Scientist: The target is UPF0102 protein HUU47_08950 from Bacteroidota: MTEKSITGKKGEEAAVEYLIKKGYQIISTNKRFGKAEIDIIAKKDTEIVFVEVKTRTSDFFGFPEEFVTDKKIEMMSKAAEQFIEQNSSFTEIRFDIISVIFKNDKYQITHIEDAFTP

The starting nanobody, numbered sequentially along its chain: QVQLQQSGGGLVQAGGSLRLSCAASGRPLDIAAVGWFRQAPGKEREFVGGIILLLNKITYADSVRGRFTISRDDAKATVYLQMNSLKPEDTAVYYCATSTRASRIESPGPYDIWGQGTQVTVSS

Here is the predicted structure of the unmutated complex.
Amino acid sequence: MTEKSITGKKGEEAAVEYLIKKGYQIISTNKRFGKAEIDIIAKKDTEIVFVEVKTRTSDFFGFPEEFVTDKKIEMMSKAAEQFIEQNSSFTEIRFDIISVIFKNDKYQITHIEDAFTP
Amino acid sequence: QVQLQQSGGGLVQAGGSLRLSCAASGRPLDIAAVGWFRQAPGKEREFVGGIILLLNKITYADSVRGRFTISRDDAKATVYLQMNSLKPEDTAVYYCATSTRASRIESPGPYDIWGQGTQVTVSS
């Protein structure tokens, strides 16, 4: 298992812990909708939050090679539609990004709420 | 907490160019969006342009599209506003601002931290 693969798995675990600490209920992780996979589906209040976790390789503004693409946005939007069709009790959805940097056995987490709209 | 330091600006003749800088320090990883706003005397603060950092998506106000360009230097935690083909009506105090949210970036409301402002004066 590569250092990047191990860091990515630890990053997703850290994002789950962060969301729980912030009062989110975790509905599922790594949920597949056809070929699409949603990293974390969580709930807070009446909102269902679809979360993309990005492991960052720099300590700034983002990773040029790891931007969330329009294709990814479209894929996440379609997955959210399927989830809502299967779970009619939810009334609001939100798409978030959690950015994780792993340094010195610690995670620095940035939670970007409402990162895009379908 | 994020802190912003603006630089650039000044007096320029119509048709000229200026570049504004907005450097973030403290907790730059908390920034989801950077917006540029301007306020002319006697007018309301208006959106000029902005960037959603993890999407690398840039939006411009119609009045500056094609003349102004937003760019970034991630290593310096800095966003730039390159202003070309300047007109007297571009005269204003320019502010950069940051938000921890990526929605509604064309409105000033989502922005939590504001730069000190930089005067740009375009003479005819």
């Amino acid at each position: 298992m590569t250092e990047k693969s191990i860091t990515g798995k630890k990053g997703e675990e850290a994002a789950v812990e962060y969301l729980i600490k912030k009062g989110y209920q975790i509905i599922s992780t790594n949920k597949r909708f056809g070929k699409a996979e949603i990293d974390i589906i969580a709930k807070k209040d009446t909102e269902i939050v679809f979360v993309e976790v990005k492991t960052r390789t720099s300590d700034f503004f983002g990773f040029p090679e790891e931007f969330v693409t329009d294709k990814k946005i479209e894929m996440m939007s379609k997955a959210a539609e399927q989830f809502i069709e299967q779970n009619s009790s939810f009334t609001e959805i939100r798409f978030d990004i959690i950015s994780v940097i792993f340094k010195n056995d610690k995670y620095q987490i940035t939670h970007i709420e409402d990162a895009f709209t379908p | 907490q994020v802190q912003l330091q603006q630089s650039g600006g000044g007096l320029v003749q119509a048709g000229g160019s200026l570049r504004l800088s907005c450097a973030a320090s403290g907790r730059p990883l908390d920034i989801a969006a950077v917006g540029w706003f301007r306020q002319a005397p006697g007018k309301e603060r208006e959106f000029v342009g902005g960037i959603i950092l993890l999407l690398n998506k840039i939006t411009y106000a119609d009045s500056v599209r094609g003349r102004f360009t937003i760019s970034r230097d991630d290593a310096k935690a800095t966003v730039y506003l390159q202003m070309n083909s300047l007109k007297p009506e571009d005269t204003a105090v320019y502010y950069c601002a940051t938000s921890t949210r990526a929605s509604r970036i064309e409105s000033p409301g989502p922005y939590d931290i504001w730069g000190q402002g930089t005067q740009v004066t375009v003479s005819s």

All structures and effects on binding here are computed, not measured.

For predicted binding, is A102→N in the binder's CDR3 an upgrade or a downgrade?

Colleague: A downgrade. Neither the starting nanobody nor this mutant settles into a reliable pose, so contacts can't explain why. The start remains the incumbent.

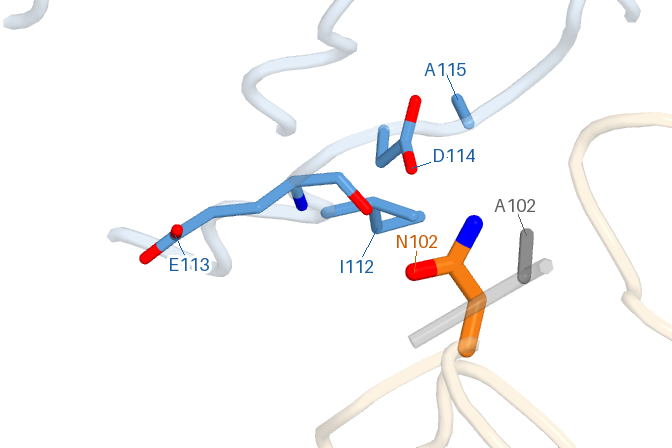
A102→N near target I112, E113, D114 and A115, with the old side chain gray, the new one orange and target residues blue. In every panel, a dashed line is a polar contact in that particular model; the text goes by what most predictions agree on, which may be fewer bonds.

Scientist: Is D30→Y + L53→F, in CDR1 and CDR2, a predicted improvement over the incumbent?

Colleague: No, it's a step backward. Both positions become aromatic, but the binder's placement stays uncertain, and neither substitution can be singled out.

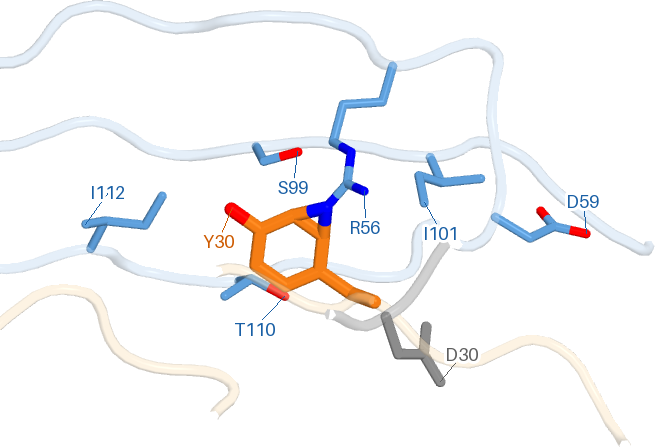
D30→Y near target R56, D59, I101 and T110, with the old binder laid onto the new pose.

Scientist: Rate L29→P + D30→Y, both in CDR1: helps, hurts, or neutral?

Colleague: It hurts predicted binding. Proline restricts the backbone and tyrosine replaces a charge with a ring, but there is still no trustworthy interface to interpret. We keep the starting sequence.

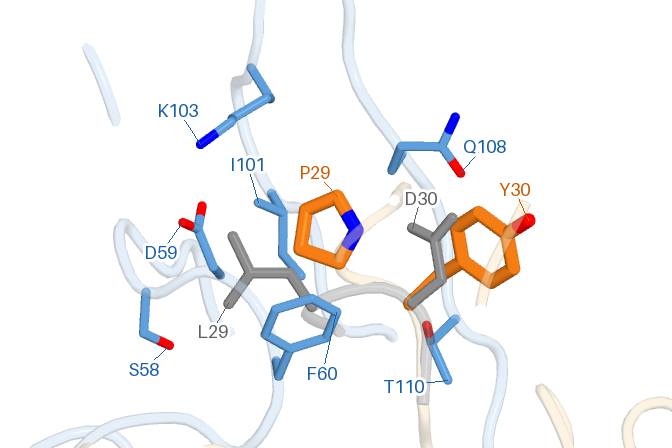
L29→P + D30→Y near target D59, F60, I101 and T110, with the old binder laid onto the new pose.

Scientist: What does L54→Y + T100→K, in CDR2 and CDR3, do to binding?

Colleague: It strengthens predicted binding, and a defined pose emerges. Binder Y54 lies against target F63, I97, I112 and A115, and hydrogen-bonds to the A115 backbone, while its own backbone pairs with that of target V68. A large ring with a polar tip plausibly suits this greasy patch with an available backbone partner. Binder K100 only grazes target I112, though the substitutions arrive together and share the credit. This mutant becomes the incumbent.

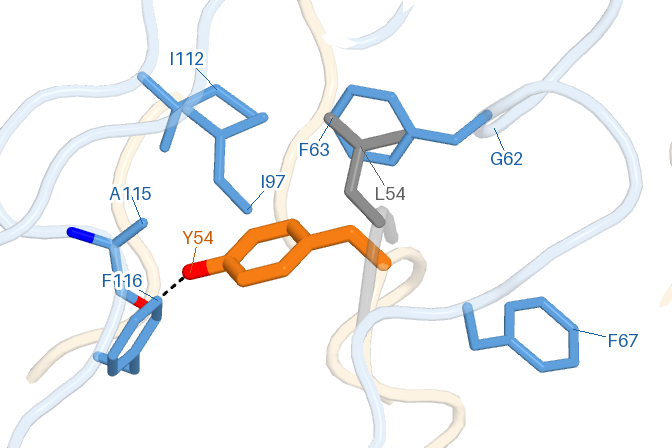
L54→Y among target F63, F67, I97, I112 and A115.

Scientist: Is A102→G in CDR3 an upgrade or a downgrade?

Colleague: A predicted upgrade, and it carries forward. Alanine and glycine both just brush target A115, while binder L53 gains contact with target G62. Since asparagine fared worse here, albeit before there was a clear pose, the loop may prefer minimal bulk or glycine's backbone freedom.

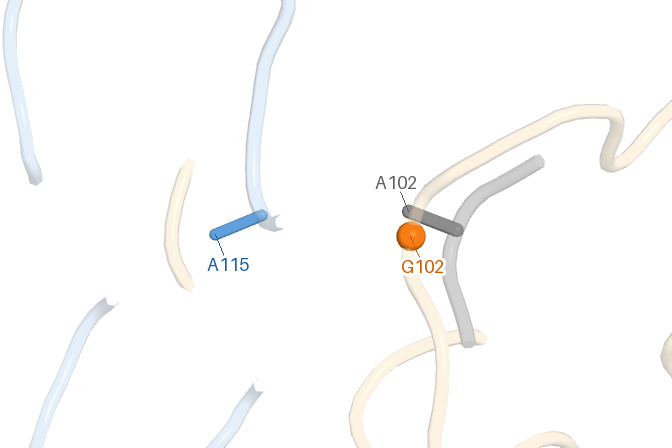
A102→G beside target A115.

Scientist: Does P28→T + L29→F in CDR1 improve on the incumbent?

Colleague: Yes, the predictions show an improvement, so both stay. Binder T28 rests on target F61, as the proline did. F29 keeps leucine's contacts with target D59 and I101 and also reaches Q108, perhaps because the ring covers more of the strand surface. Binder D30 gains a hydrogen bond to target T110, and framework R72 gains one to the target's G62 backbone. Binder L53 shifts from G62 to F63.

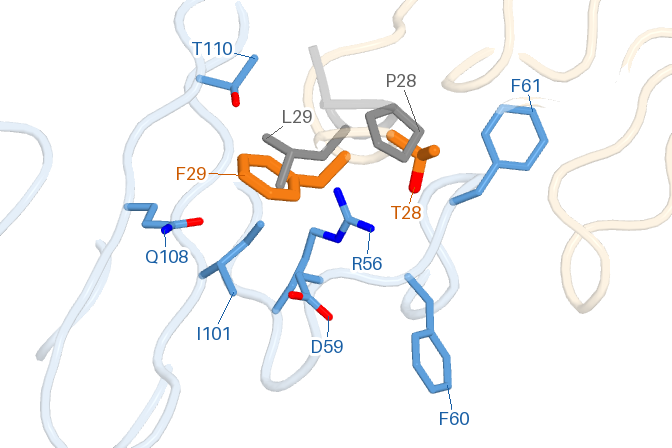
P28→T + L29→F near target D59, F61, I101, Q108 and T110.

Scientist: How would you rate D30→S + L53→W, in CDR1 and CDR2?

Colleague: It hurts predicted binding badly. In the incumbent, D30 hydrogen-bonds to target T110 and L53 nestles against target F61 and F63. The mutant no longer has a dependable pose. Tryptophan may be too bulky, or serine may fail to replace the aspartate's bond. Neither is kept.

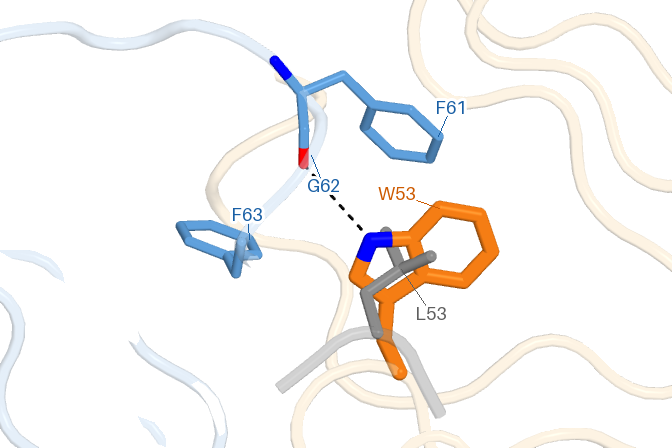
L53→W near target F61, G62 and F63.

Scientist: What does A33→V in CDR1 do?

Colleague: It strengthens modelled binding, although neither residue makes lasting contact with the target. The gains appear in CDR3: binder R101 forms salt bridges with target E113 and D114, and G102 pairs backbone to backbone with E113. The larger, branched valine may support the loops from within. It joins the incumbent.

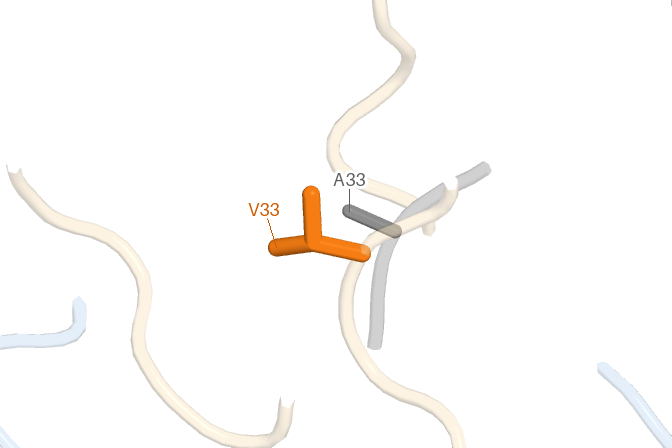
A33→V, with no target residue close enough to draw.

Scientist: And D112→I in the binder's CDR3, upgrade or downgrade?

Colleague: An upgrade in the predictions, so we keep it. This position stays clear of the target before and after, but binder K100 now leans on target T110. Trading a charge for a hydrophobic side chain might alter how CDR3 sits, though the contacts say little about the cause.

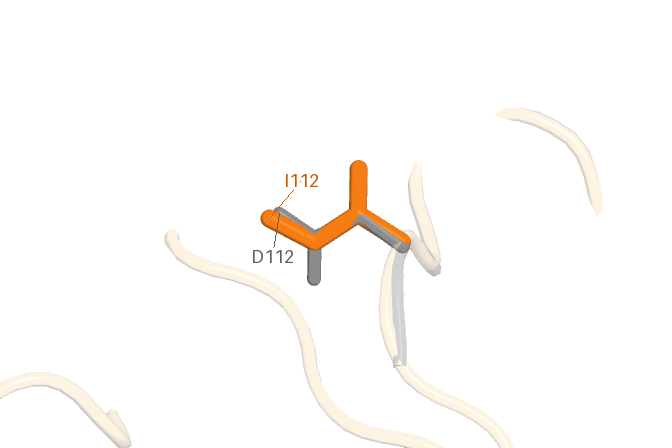
Binder D112→I, with no target residue close enough to draw.

Scientist: Is Y54→I in CDR2 an improvement over the incumbent?

Colleague: No, it's a big step backward for predicted binding. Isoleucine touches target I97 and V68 and makes a backbone hydrogen bond with V68. It gives up tyrosine's contacts with target F63, I112 and A115, including the hydrogen bond to A115, and binder K100 comes off target T110. Hydrophobicity alone seems insufficient, which fits the starting leucine too. Tyrosine stays.

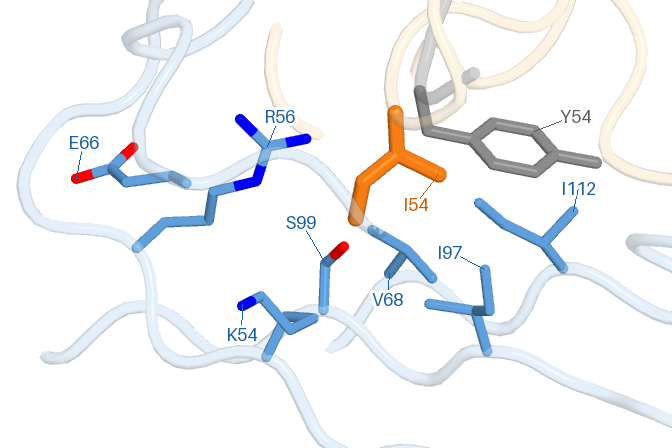
Y54→I near target V68, I97 and I112.

Scientist: Rate F29→G + L55→A, in CDR1 and CDR2.

Colleague: It hurts, with a large predicted loss. In the incumbent, F29 covers target D59, I101 and Q108, and its backbone hydrogen-bonds to T110. Glycine offers only a backbone bond with D59. Binder L55 sits against target V68, whereas alanine merely skims V68 and F67. Binder R27 picks up target Q108 and binder K57 forms a salt bridge with target D70, but these apparently can't replace the lost hydrophobic packing. The incumbent stands.

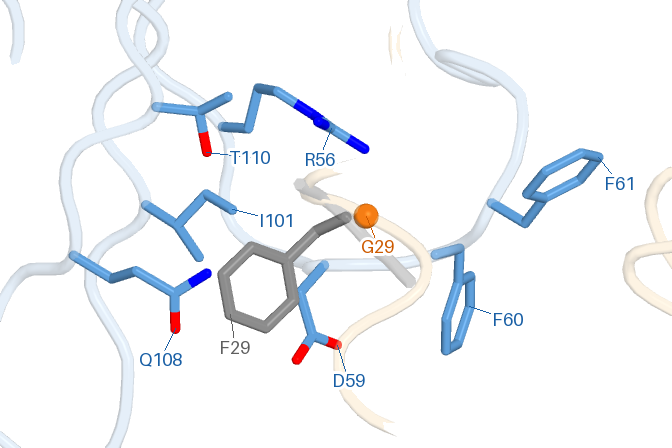
F29→G near target D59, I101, Q108 and T110.

Scientist: What does I31→T + K100→H, in CDR1 and CDR3, do to binding?

Colleague: It weakens predicted binding, so it is dropped. T31 still touches target F61, and H100 retains lysine's contact with target T110 and its backbone bond with E113. Elsewhere, binder T28 leaves F61, and L53 and Y54 both lose target F63. Binder A24 reaches F61, while R27 and T28 hydrogen-bond to target Q108 and the D59 backbone, respectively. Poorer coverage of F63 may outweigh those gains, but either substitution could be responsible.

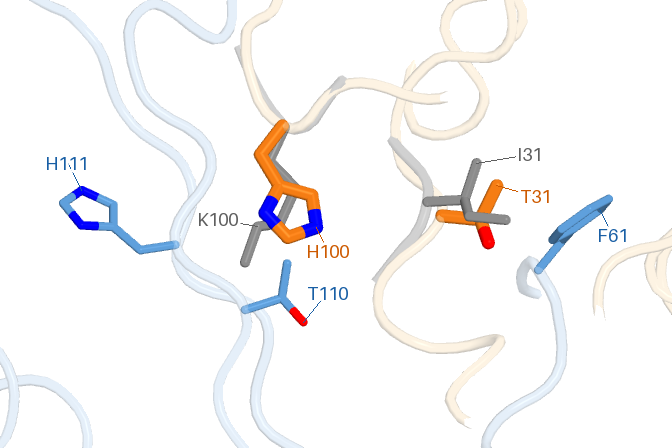
I31→T + K100→H near target F61, T110 and H111.

Scientist: Is D30→F + L53→G, in CDR1 and CDR2, an upgrade or a downgrade?

Colleague: A steep predicted downgrade. F30 lies against target T110 but cannot make aspartate's side-chain hydrogen bond. Glycine loses leucine's hold on target F61 and F63, only grazing F61 and F67. Target F61 trades binder T28 and D74 for V34, R72 and V79, and binder L55 loses target V68. That suggests the target's loop sits differently against the binder. We keep D30 and L53, though their separate contributions are unresolved.

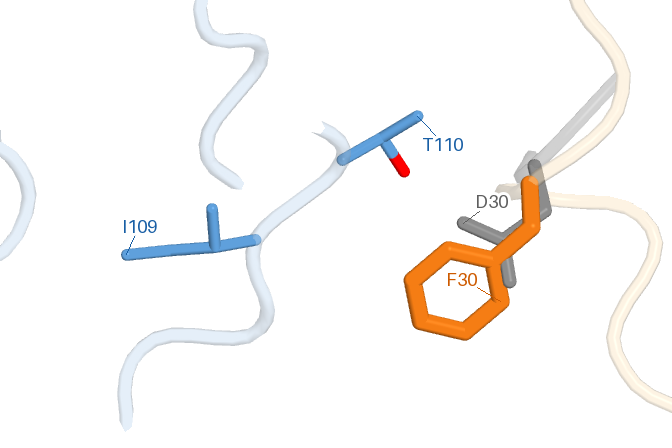
D30→F beside target I109 and T110.

Scientist: Does T28→F in CDR1 improve on the incumbent?

Colleague: No, it's predicted to be a step backward. Phenylalanine keeps threonine's contact with target F61 and adds F60, so the contacts don't explain the loss. Touching more of the target doesn't guarantee a better design, and threonine stays.

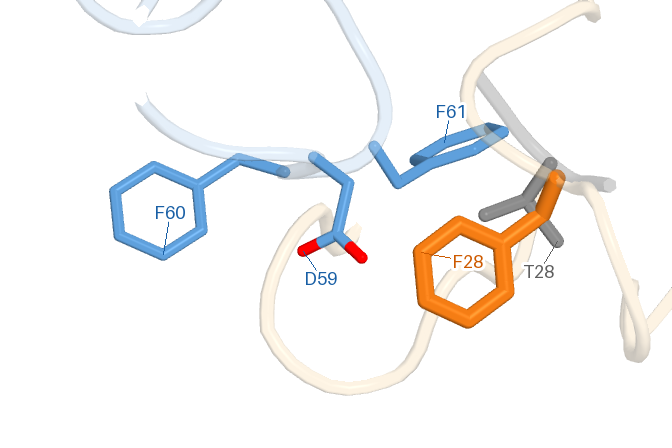
T28→F beside target D59, F60 and F61.

Scientist: Rate F29→K + Y54→F, in CDR1 and CDR2.

Colleague: It hurts predicted binding severely. K29 hydrogen-bonds to target Q108 but loses the ring's packing on D59, I101 and Q108, along with the backbone bond to T110. F54 still meets target I97, I112 and A115 and pairs with the V68 backbone, but it loses F63 and has no hydroxyl to bond with A115. Binder L53 also loses target F63, and K100 loses T110 and E113, while V79 gains F61. The lost ring at 29 and the lost hydroxyl at 54 are both plausible causes. The incumbent holds.

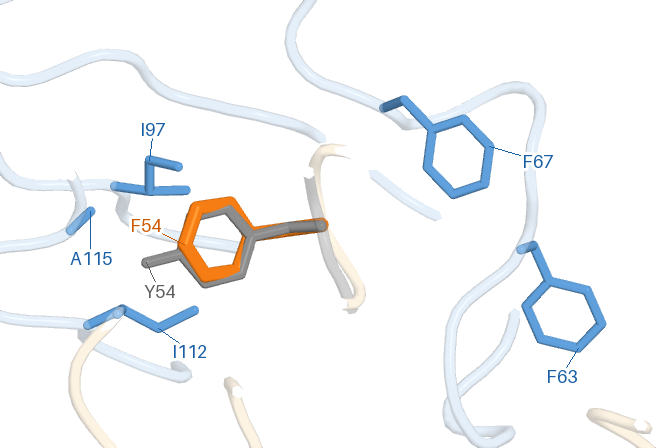
Y54→F among target F63, I97, I112 and A115.

Scientist: Which design is best overall?

Colleague: The one carrying P28→T + L29→F + A33→V + L54→Y + T100→K + A102→G + D112→I. It has a confidently modelled interface and is predicted to bind far better than the start.

Its sequence is: QVQLQQSGGGLVQAGGSLRLSCAASGRTFDIAVVGWFRQAPGKEREFVGGIILYLNKITYADSVRGRFTISRDDAKATVYLQMNSLKPEDTAVYYCATSKRGSRIESPGPYIIWGQGTQVTVSS

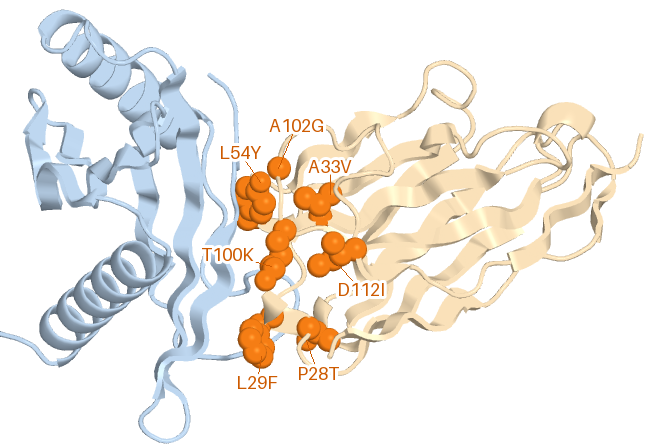
The final complex, with the target pale blue, the binder pale orange and side chains that differ from the start as orange spheres.

Scientist: So what does this target want from a binder?

Colleague: The predictions favor covering its hydrophobic surface while hydrogen-bonding to nearby backbone. Binder position 54 has the clearest preference, a tyrosine that spans target F63, I97, I112 and A115 and bonds to the A115 backbone. Phenylalanine at 29 covers target D59, I101 and Q108, with D30 beside it bonding to target T110. Binder T28, I31, L53 and framework D74 and A77 surround target F61, while the leucines at 53 and 55 meet target F63 and V68, respectively.

In CDR3, the predictions favor a positive charge and backbone pairing along the target's acidic E113 and D114. Binder R101 supplies the salt bridges, and K100, G102 and S103 supply the backbone bonds, with glycine preferred at 102. Away from the interface, binder V33 and I112 appear to help indirectly.

They disfavor isoleucine at 54 and phenylalanine at 28. Judging from paired substitutions only, it also seems best to avoid stripping the hydrophobic side chains from 29, 31, 53 or 55, enlarging 53 to an aromatic ring, or giving up the aspartate at 30.